Engineer: The target is a YbaB/EbfC DNA-binding family protein from Nocardia.

Target sequence: MSEYPDVDAGLAEVQAKAARVQANLKKIRGTGTAANGTIVATVDSAGHLRGLTLPPNTTRFGSQLSLLILEATAAAEKDAARKSAHAVRPLTADDRVQAGLTAIRATLNQHDRVTQQPRALTEDEIQAADDAYFEKMNGNGWLQR

Starting binder: SEEVIRELRRLSRRIMRKILAGTKVEPGSEEARRLAEEIKSEARELARIIRREGMSVEEALIIGLSAPPVEDDQ

Structure prediction before any mutation:
């Protein structure tokens, strides 16, 4: 039995949404073509090649065959990325999910800023920046648009 | 790997639960401050995994929230 039933219901809703998005991502295939549509590549949402169709006689392409295959796969990757971006939108548009993304990004951005400086920041300086972000979050409320 | 997925699931679930709990408390309250500190700590743990594994934040959160439960998640 959960301590906060309405919180647990909200978490279950977000998890169910994430599961549906993940299931939809698994169904995505990006398609790309080359050589006037005679070379067709398909990739999944992770960019892994899942299919490659070649015409019956590929010797006519000579050394260009590999370049044409790369052209088809690059197009398939772009198509899969576009479809994947649309598929994740129901989750990433959720305000609760955005709050989580913002918190994690704040931690990563503090680290990236430290690594880009000519002088290394101390652990105290890194901690102070993280603390300032979370103090703002605490004072301004949890969900931001 | 299964161990990475398990950690992503654990941390994502804990962070999301605390964010949701925070919406039920008064901004600026002692409870809100306590939740923010816990979220900060858990976000640091998750960020280390993200950097180590070379994944995006969105990828990590989607994997973590979509992963099925295991016996030790209680």
């Amino acid at each position: 039995m959960s301590e906060y039933p309405d919180v647990d219901a909200g978490l279950a809703e977000v998890q169910a949404k994430a599961a549906r998005v993940q299931a939809n991502l698994k169904k995505i295939r990006g398609t790309g073509t080359a050589a006037n549509g005679t070379i067709v590549a398909t990739v999944d949402s992770a960019g892994h090649l899942r299919g490659l169709t070649l015409p019956p006689n590929t010797t006519r392409f000579g050394s260009q065959l590999s370049l044409l295959i790369l052209e088809a796969t690059a197009a398939a990757e772009k198509d899969a990325a576009r479809k994947s971006a649309h598929a994740v939108r129901p989750l990433t548009a959720d305000d609760r999910v955005q709050a989580g993304l913002t918190a994690i990004r704040a931690t990563l951005n503090q680290h990236d800023r430290v690594t880009q400086q000519p002088r290394a920041l101390t652990e105290d300086e890194i901690q102070a920046a993280d603390d300032a972000y979370f103090e703002k979050m605490n004072g301004n409320g949890w969900l931001q648009r | 790997s299964e161990e990475v997925i398990r950690e992503l699931r654990r941390l994502s679930r804990r962070i999301m639960r605390k964010i949701l709990a925070g919406t039920k408390v008064e901004p600026g309250s002692e409870e809100a401050r306590r939740l923010a500190e816990e979220i900060k700590s858990e976000a640091r743990e998750l960020a280390r995994i993200i950097r180590r594994e070379g994944m995006s934040v969105e990828e990590a959160l989607i994997i973590g929230l979509s992963a099925p439960p295991v016996e030790d998640d209680q």

Analyst: Every structure and every effect on binding here is computed, not measured.

Engineer: Does the binder lose or gain affinity with A43G/L46N?

Analyst: It loses predicted affinity, so the starting binder remains the working design. In helix 2, A43 only grazes the target, while G43 makes a backbone hydrogen bond to target T107. N46 meets target I104 as the leucine does, but a polar amide against that hydrocarbon side chain is a plausible cost.

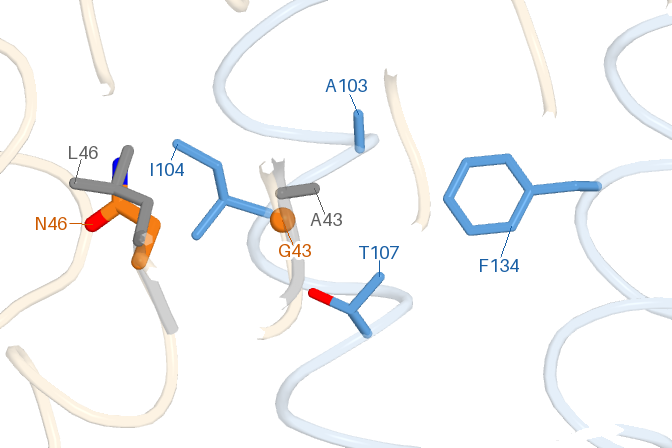
A43G/L46N near target A103, I104 and T107, with old side chains gray, new ones orange and target residues blue. In every panel, a dashed line is a polar contact in that particular model; the text follows the consensus of the predictions, so the two can differ.

Engineer: Evaluate the effect of K24D/L35E/A36P on affinity.

Analyst: No discernible effect is predicted, and the working design stays. In helix 1, D24 turns a salt bridge with target D6 into a meeting of like charges. In helix 2, positions 35 and 36 both let go of target W142. Those contacts appear dispensable.

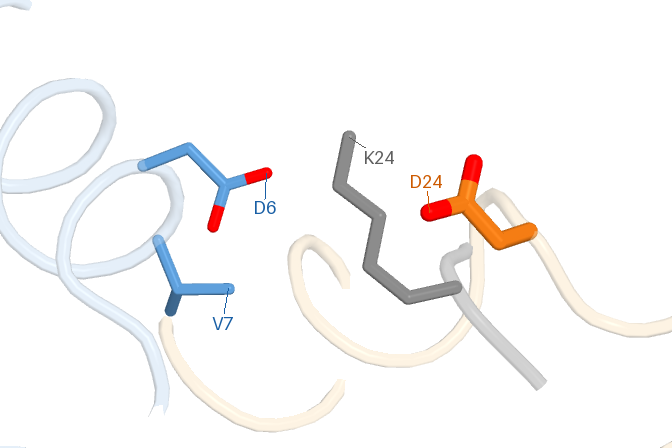
K24D beside target D6 and V7.

Engineer: Does binding get worse or better with G22Q/E58L/L65T?

Analyst: Neither, by prediction, so nothing carries forward. In helix 3, L58 trades a salt bridge to target R105 for nonpolar contact with target V88, T92 and L101, perhaps an even exchange. T65 sits closer than leucine to target V14, Q15 and A18, while binder Q22 finds no lasting partner.

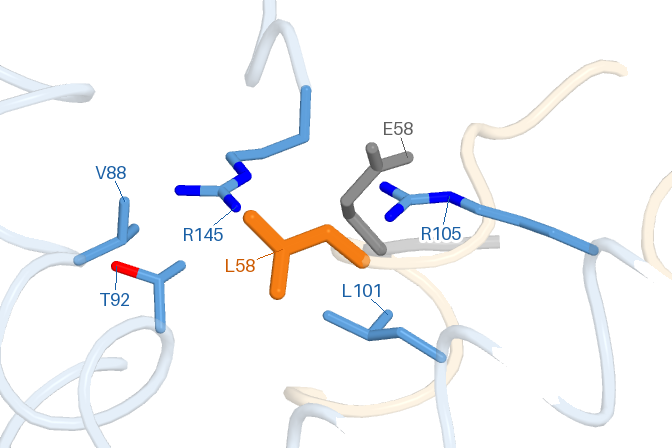
E58L among target V88, T92, L101 and R105.

Engineer: Characterise the effect of K40P/I62V/S66K.

Analyst: Unfavourable: modelled binding suffers, and the candidate is dropped. P40 gives up a salt bridge to target D131 and may distort helix 2. The pose shifts, taking position 62 from target V88 and L91 to Q22 and L25. K66 hydrogen bonds to target Q22, apparently without making up the loss.

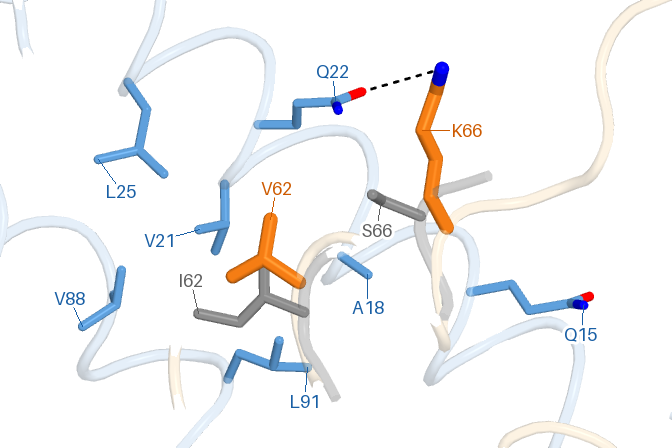
I62V/S66K near target Q22, L25, V88 and L91.

Engineer: Label L20V/R51I/L65I as gain, loss or neutral.

Analyst: A large predicted loss, so it is set aside. L20, in helix 1, lies against target G10, L11 and R96, whereas the shorter valine touches V7 and G10 instead. I51, in helix 2, keeps target L108 but loses H111. I65 draws closer to target V14, Q15 and A18. I suspect lost reach at 20, though all three changes come together.

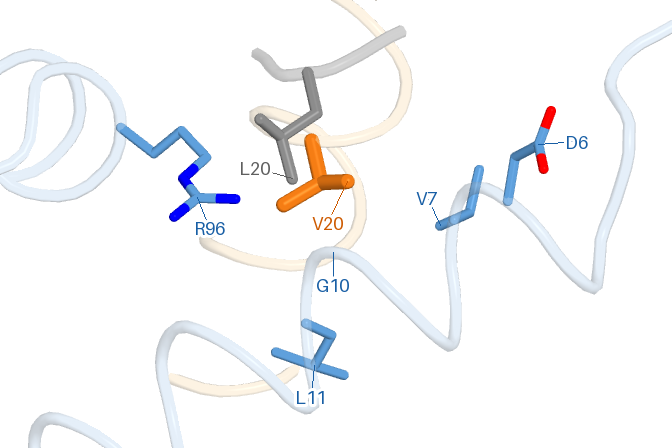
L20V with target V7, G10, L11 and R96.

Engineer: Is affinity lost or gained with R44A/I62F?

Analyst: Predicted affinity is gained, and this becomes the working design. F62 keeps target L91 and exchanges V88 for T92 and V97, while neighbouring binder L61 picks up target G100 and I104. A44, in helix 2, surrenders a salt bridge to target D130 and a hydrogen bond to Q127. The ring probably fills a nonpolar patch better, although neither substitution is tested alone.

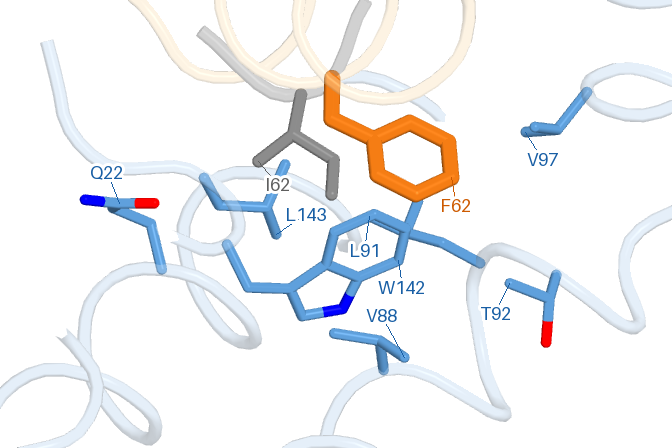
I62F beside target V88, L91, T92 and V97.

Engineer: What does A21R/K24F/V57A do to affinity?

Analyst: Nothing discernible in the prediction, so the working design holds. Binder R21 leans on target V7, while F24 loses both V7 and the salt bridge to D6. A57, in helix 3, retains target I104 but no longer reaches L101 or R105. New contacts along helix 2 may compensate.

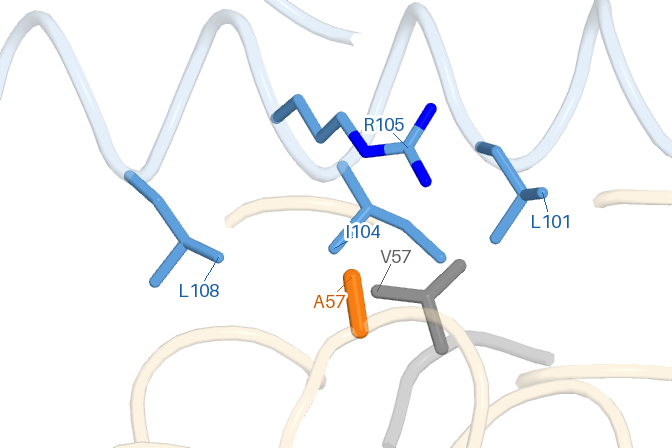
V57A facing target L101, I104 and R105.

Engineer: Is binding worse or better with E31P/R51K/S56T?

Analyst: Most likely neither, in the model, and they are not kept. K51 stays against target L108 but lacks the arginine's contact with H111 and salt bridge to D112, so those seem optional. Binder positions 31 and 56 have little to do with the target before or after.

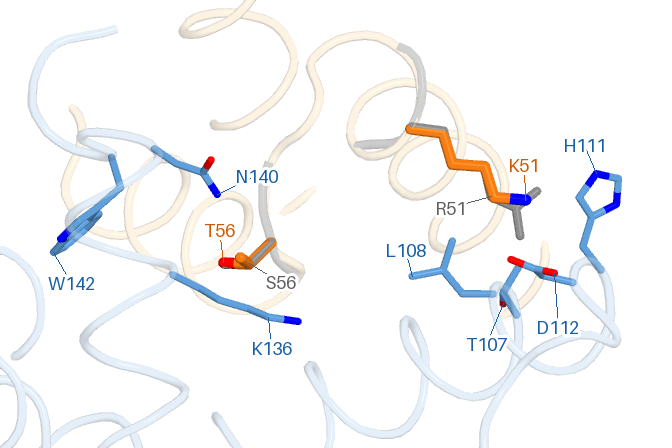
R51K/S56T with target L108, H111, D112 and N140.

Engineer: How would you characterise L46I/E59L/F62L?

Analyst: Neutral: predicted binding is unaltered, as is the working design. I46 preserves the nonpolar contact with target I104, and position 59 stays clear of the target. In a shifted pose, L62 keeps target L91 and finds V21 but loses T92 and V97. Added helix 2 contacts with target A103 and T107 may offset the smaller side chain.

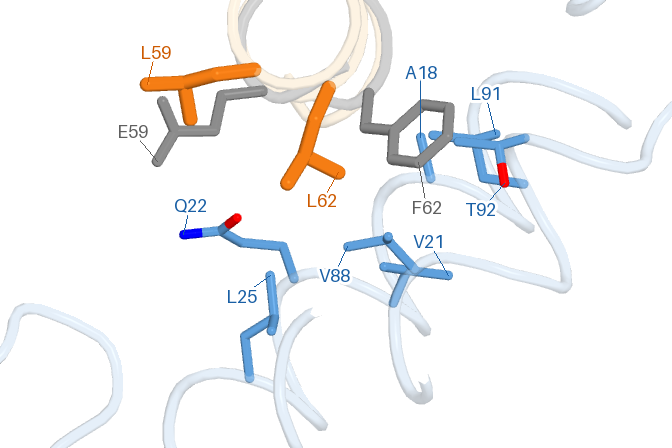
F62L/E59L near target V21, L91 and T92.

Engineer: Gain, loss or neutral for R13Q/L61I?

Analyst: A large computed loss, and the candidate is discarded. In helix 1, R13 hydrogen bonds to target Q15, which Q13 merely brushes. I61 holds target L101 and I104 but loses G100, perhaps because branching near the backbone fits poorly there. The contact changes look modest for so big a drop.

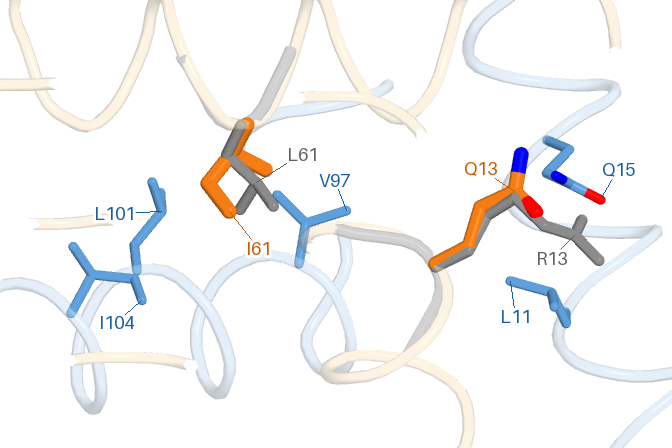
L61I/R13Q near target Q15, L101 and I104, with the old binder overlaid on the new pose.

Engineer: Does E58A/F62N/I63E lose or gain affinity?

Analyst: It is predicted to lose a great deal, so we keep the working design. A58 forfeits the salt bridge to target R105. N62 puts a polar group beside target L91 and loses T92 and V97, while E63 only skims target Q22. The pose shifts and binder L61 loses target G100 and I104, suggesting that helix 3 has lost its nonpolar footing.

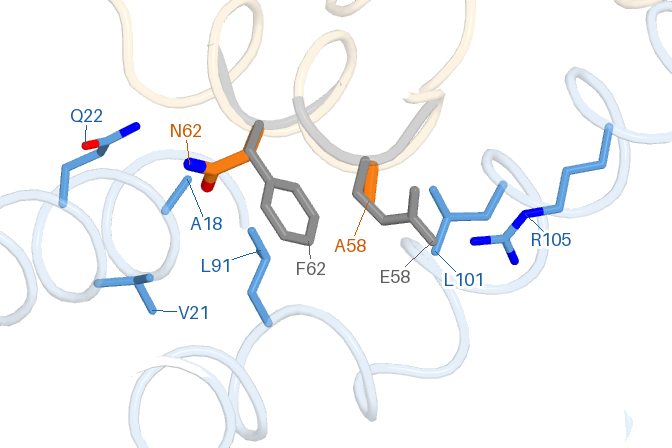
F62N/E58A near target L91, L101 and R105, with the old binder overlaid on the new pose.

Engineer: Evaluate A21M/L61F/S66A.

Analyst: Predicted affinity increases, making this the working design. F61 adds target V97 to the leucine's G100, L101 and I104. M21 rests on target V7, which alanine hardly reaches, and A66 meets target Q22 as well as A18. As the pose shifts, binder M16 gains target V14 and V97, and F62 gains L101. Fuller hydrophobic packing is the likely reason, with credit shared across the set.

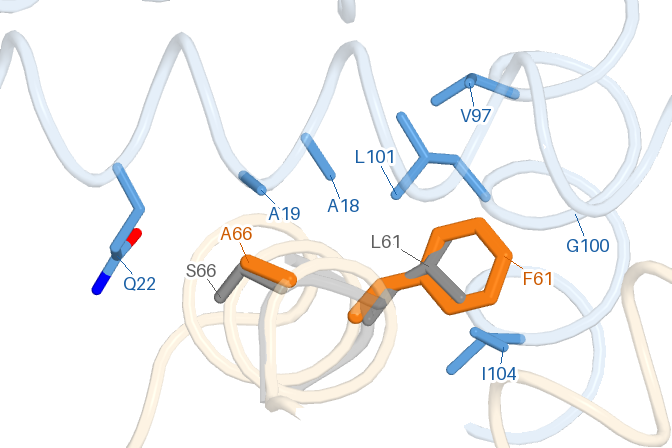
L61F/S66A with target A18, Q22, V97, G100, L101 and I104.

Engineer: Worse or better with R13Q/L20R/R51W?

Analyst: Far worse, the model predicts, so none is adopted. R20 loses target G10 and L11 and brings a positive charge next to target R96. W51 leaves target L108 and H111 altogether. Q13 does hydrogen bond to target Q15 here, which points suspicion toward the other two substitutions.

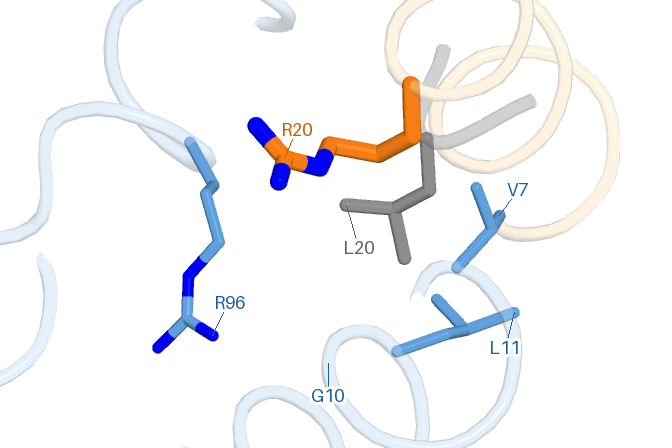
L20R among target V7, G10, L11 and R96.

Engineer: Characterise A43K/F61L/L65F.

Analyst: Strongly unfavourable for predicted binding, and rejected. The binder takes a different pose: position 43 leaves target A103 and I104, while L61 and F65 end up against target W142. Leucine at 61 suits earlier designs, so I suspect the long, charged lysine cannot fit the alanine's space, though the ring at 65 may contribute.

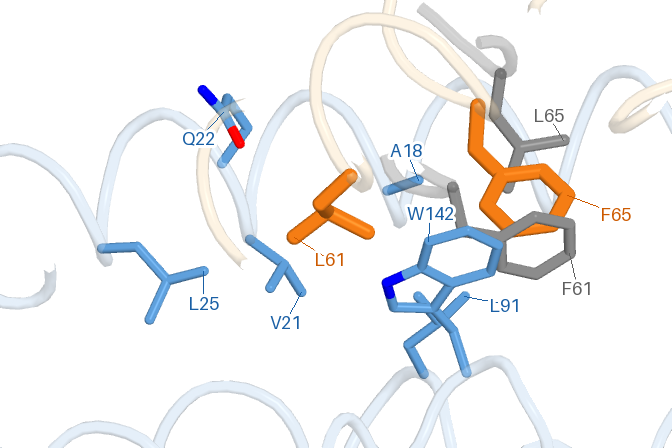
F61L/L65F near target A18 and W142, with the old binder overlaid on the new pose.

Engineer: Which label fits R51Q/E58D: gain, loss or neutral?

Analyst: Neutral, as computed, leaving the working design in place. Q51 loses target H111 but still covers L108, as lysine does. D58, although shorter than glutamate, preserves both the contact with target L101 and the salt bridge to R105.

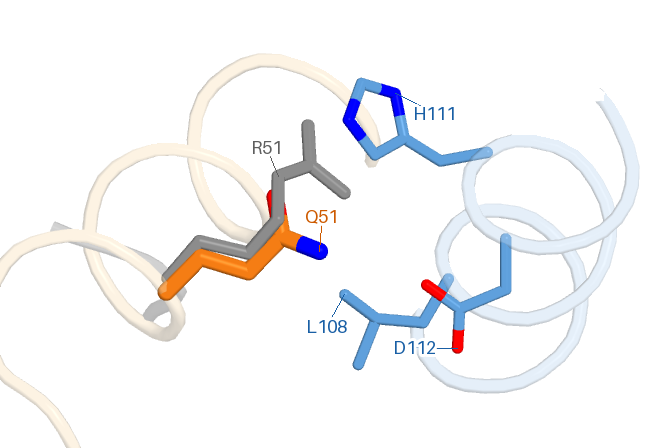
R51Q beside target L108, H111 and D112.

Engineer: Does R17Y/A43G lose or gain affinity?

Analyst: Neither is predicted, so it goes no further. Y17, in helix 1, exchanges a salt bridge to target D8 for contact with V7, keeping L11. G43 loses target A103 and I104. Glycine being tolerated here hints that L46N is the costlier partner in the first candidate, although the backgrounds differ.

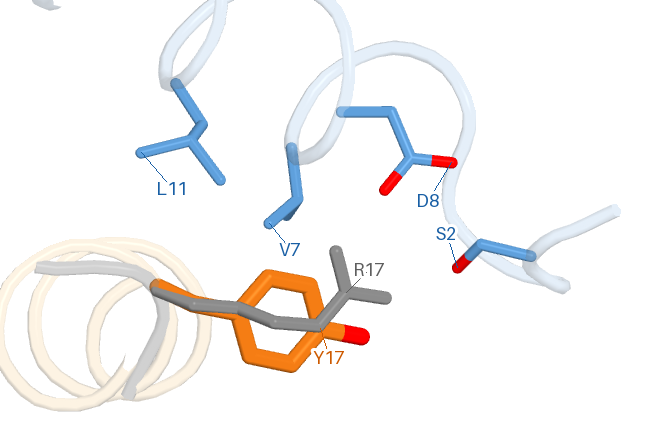
R17Y near target V7, D8 and L11, with the old binder overlaid on the new pose.

Engineer: Evaluate the effect of L20V/R51N/F61S.

Analyst: Modelled affinity decreases, and the working design stands. V20 again falls short of target L11 and R96. N51 scarcely reaches target L108, and the small, polar S61 largely vacates the surface from target V97 to I104. Each removes packing, so any could contribute.

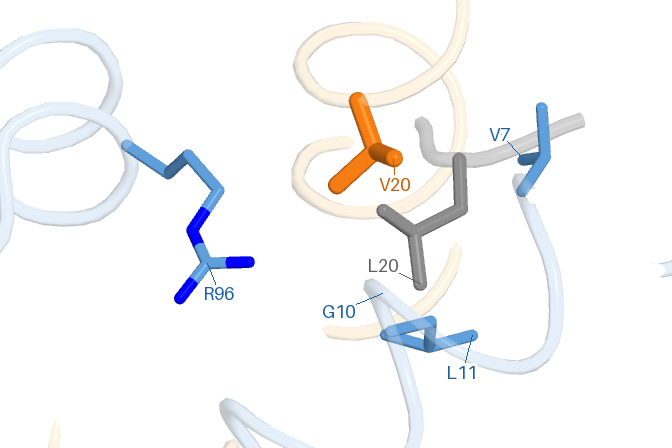
L20V facing target V7, G10, L11 and R96.

Engineer: Does binding get worse or better with L20M/V57E/F61Y?

Analyst: Worse, most likely, by prediction, so it is not kept. M20 and Y61 retain their predecessors' target partners. E57 forms a salt bridge with target R105 but loses I104, and binder M16 and L65 both lose target V14. The new charge and hydroxyl may be unwelcome on this nonpolar surface, but the contacts don't single out a cause.

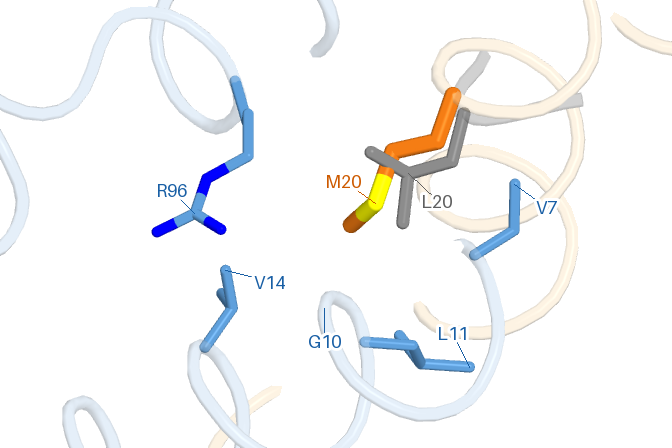
L20M with target V7, G10, L11 and R96, the old binder overlaid on the new pose.

Engineer: How do you characterise F62L/L65H?

Analyst: Unfavourable: expected binding suffers, and the working design is unchanged. L62 leaves target L91, T92, V97 and L101 for A18, V21 and Q22. The more polar H65 touches target V14 and Q15, while binder M16 loses V14 and V97. F62L is tolerated earlier, so the cost may come from histidine, or from leucine fitting less well beside F61.

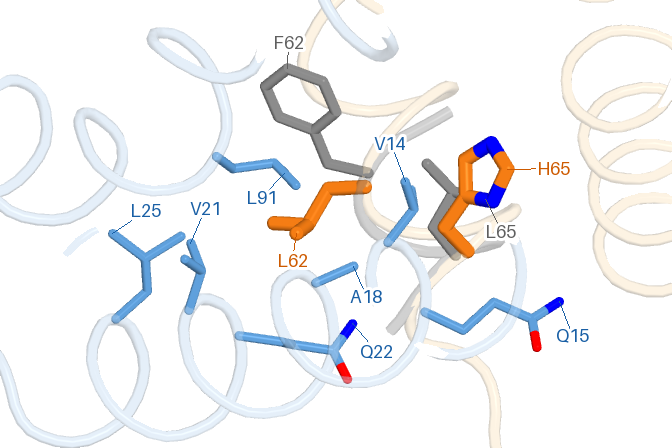
F62L/L65H near target V14, Q15, A18, Q22 and L91.

Engineer: Which design is best overall?

Analyst: The working design, carrying A21M/R44A/L61F/I62F/S66A, is predicted to bind far better than the start, with a confidently modelled interface.

Final sequence: SEEVIRELRRLSRRIMRKILMGTKVEPGSEEARRLAEEIKSEAAELARIIRREGMSVEEAFFIGLAAPPVEDDQ

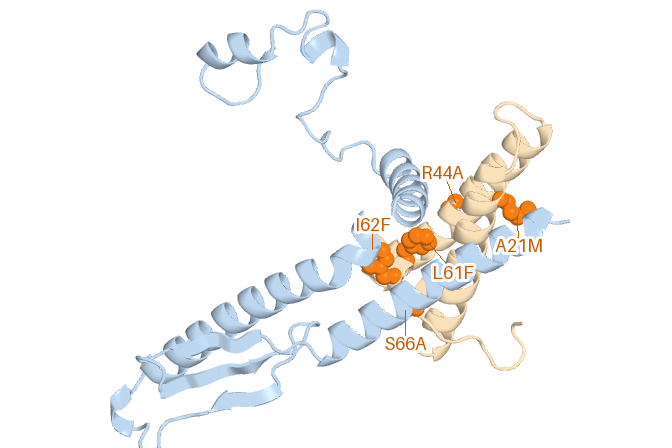
The final complex, with the target pale blue, the binder pale orange and side chains that differ from the start as orange spheres.

Engineer: What does this target want from a binder?

Analyst: The predictions favour hydrophobic coverage of its helices. In binder helix 3, phenylalanines at 61 and 62 cover target L91, T92, V97, G100, L101 and I104. In helix 1, M16 and L20 lie against target L11 and R96, with M21 on V7. Helix 2 meets target A103, I104 and L108, and does well with a small residue at 43, leucine or isoleucine at 46, and a long, flexible polar one at 51. Salt bridges from binder positions 17, 24, 44 and 58 appear replaceable.

The predictions argue against polar side chains at 46, 61 and 62, lysine at 43, and isoleucine or tryptophan at 51. Every candidate replacing binder R13 or L20 also fares worse, so both are worth keeping. Because substitutions always come in groups, these preferences are inferences from combinations.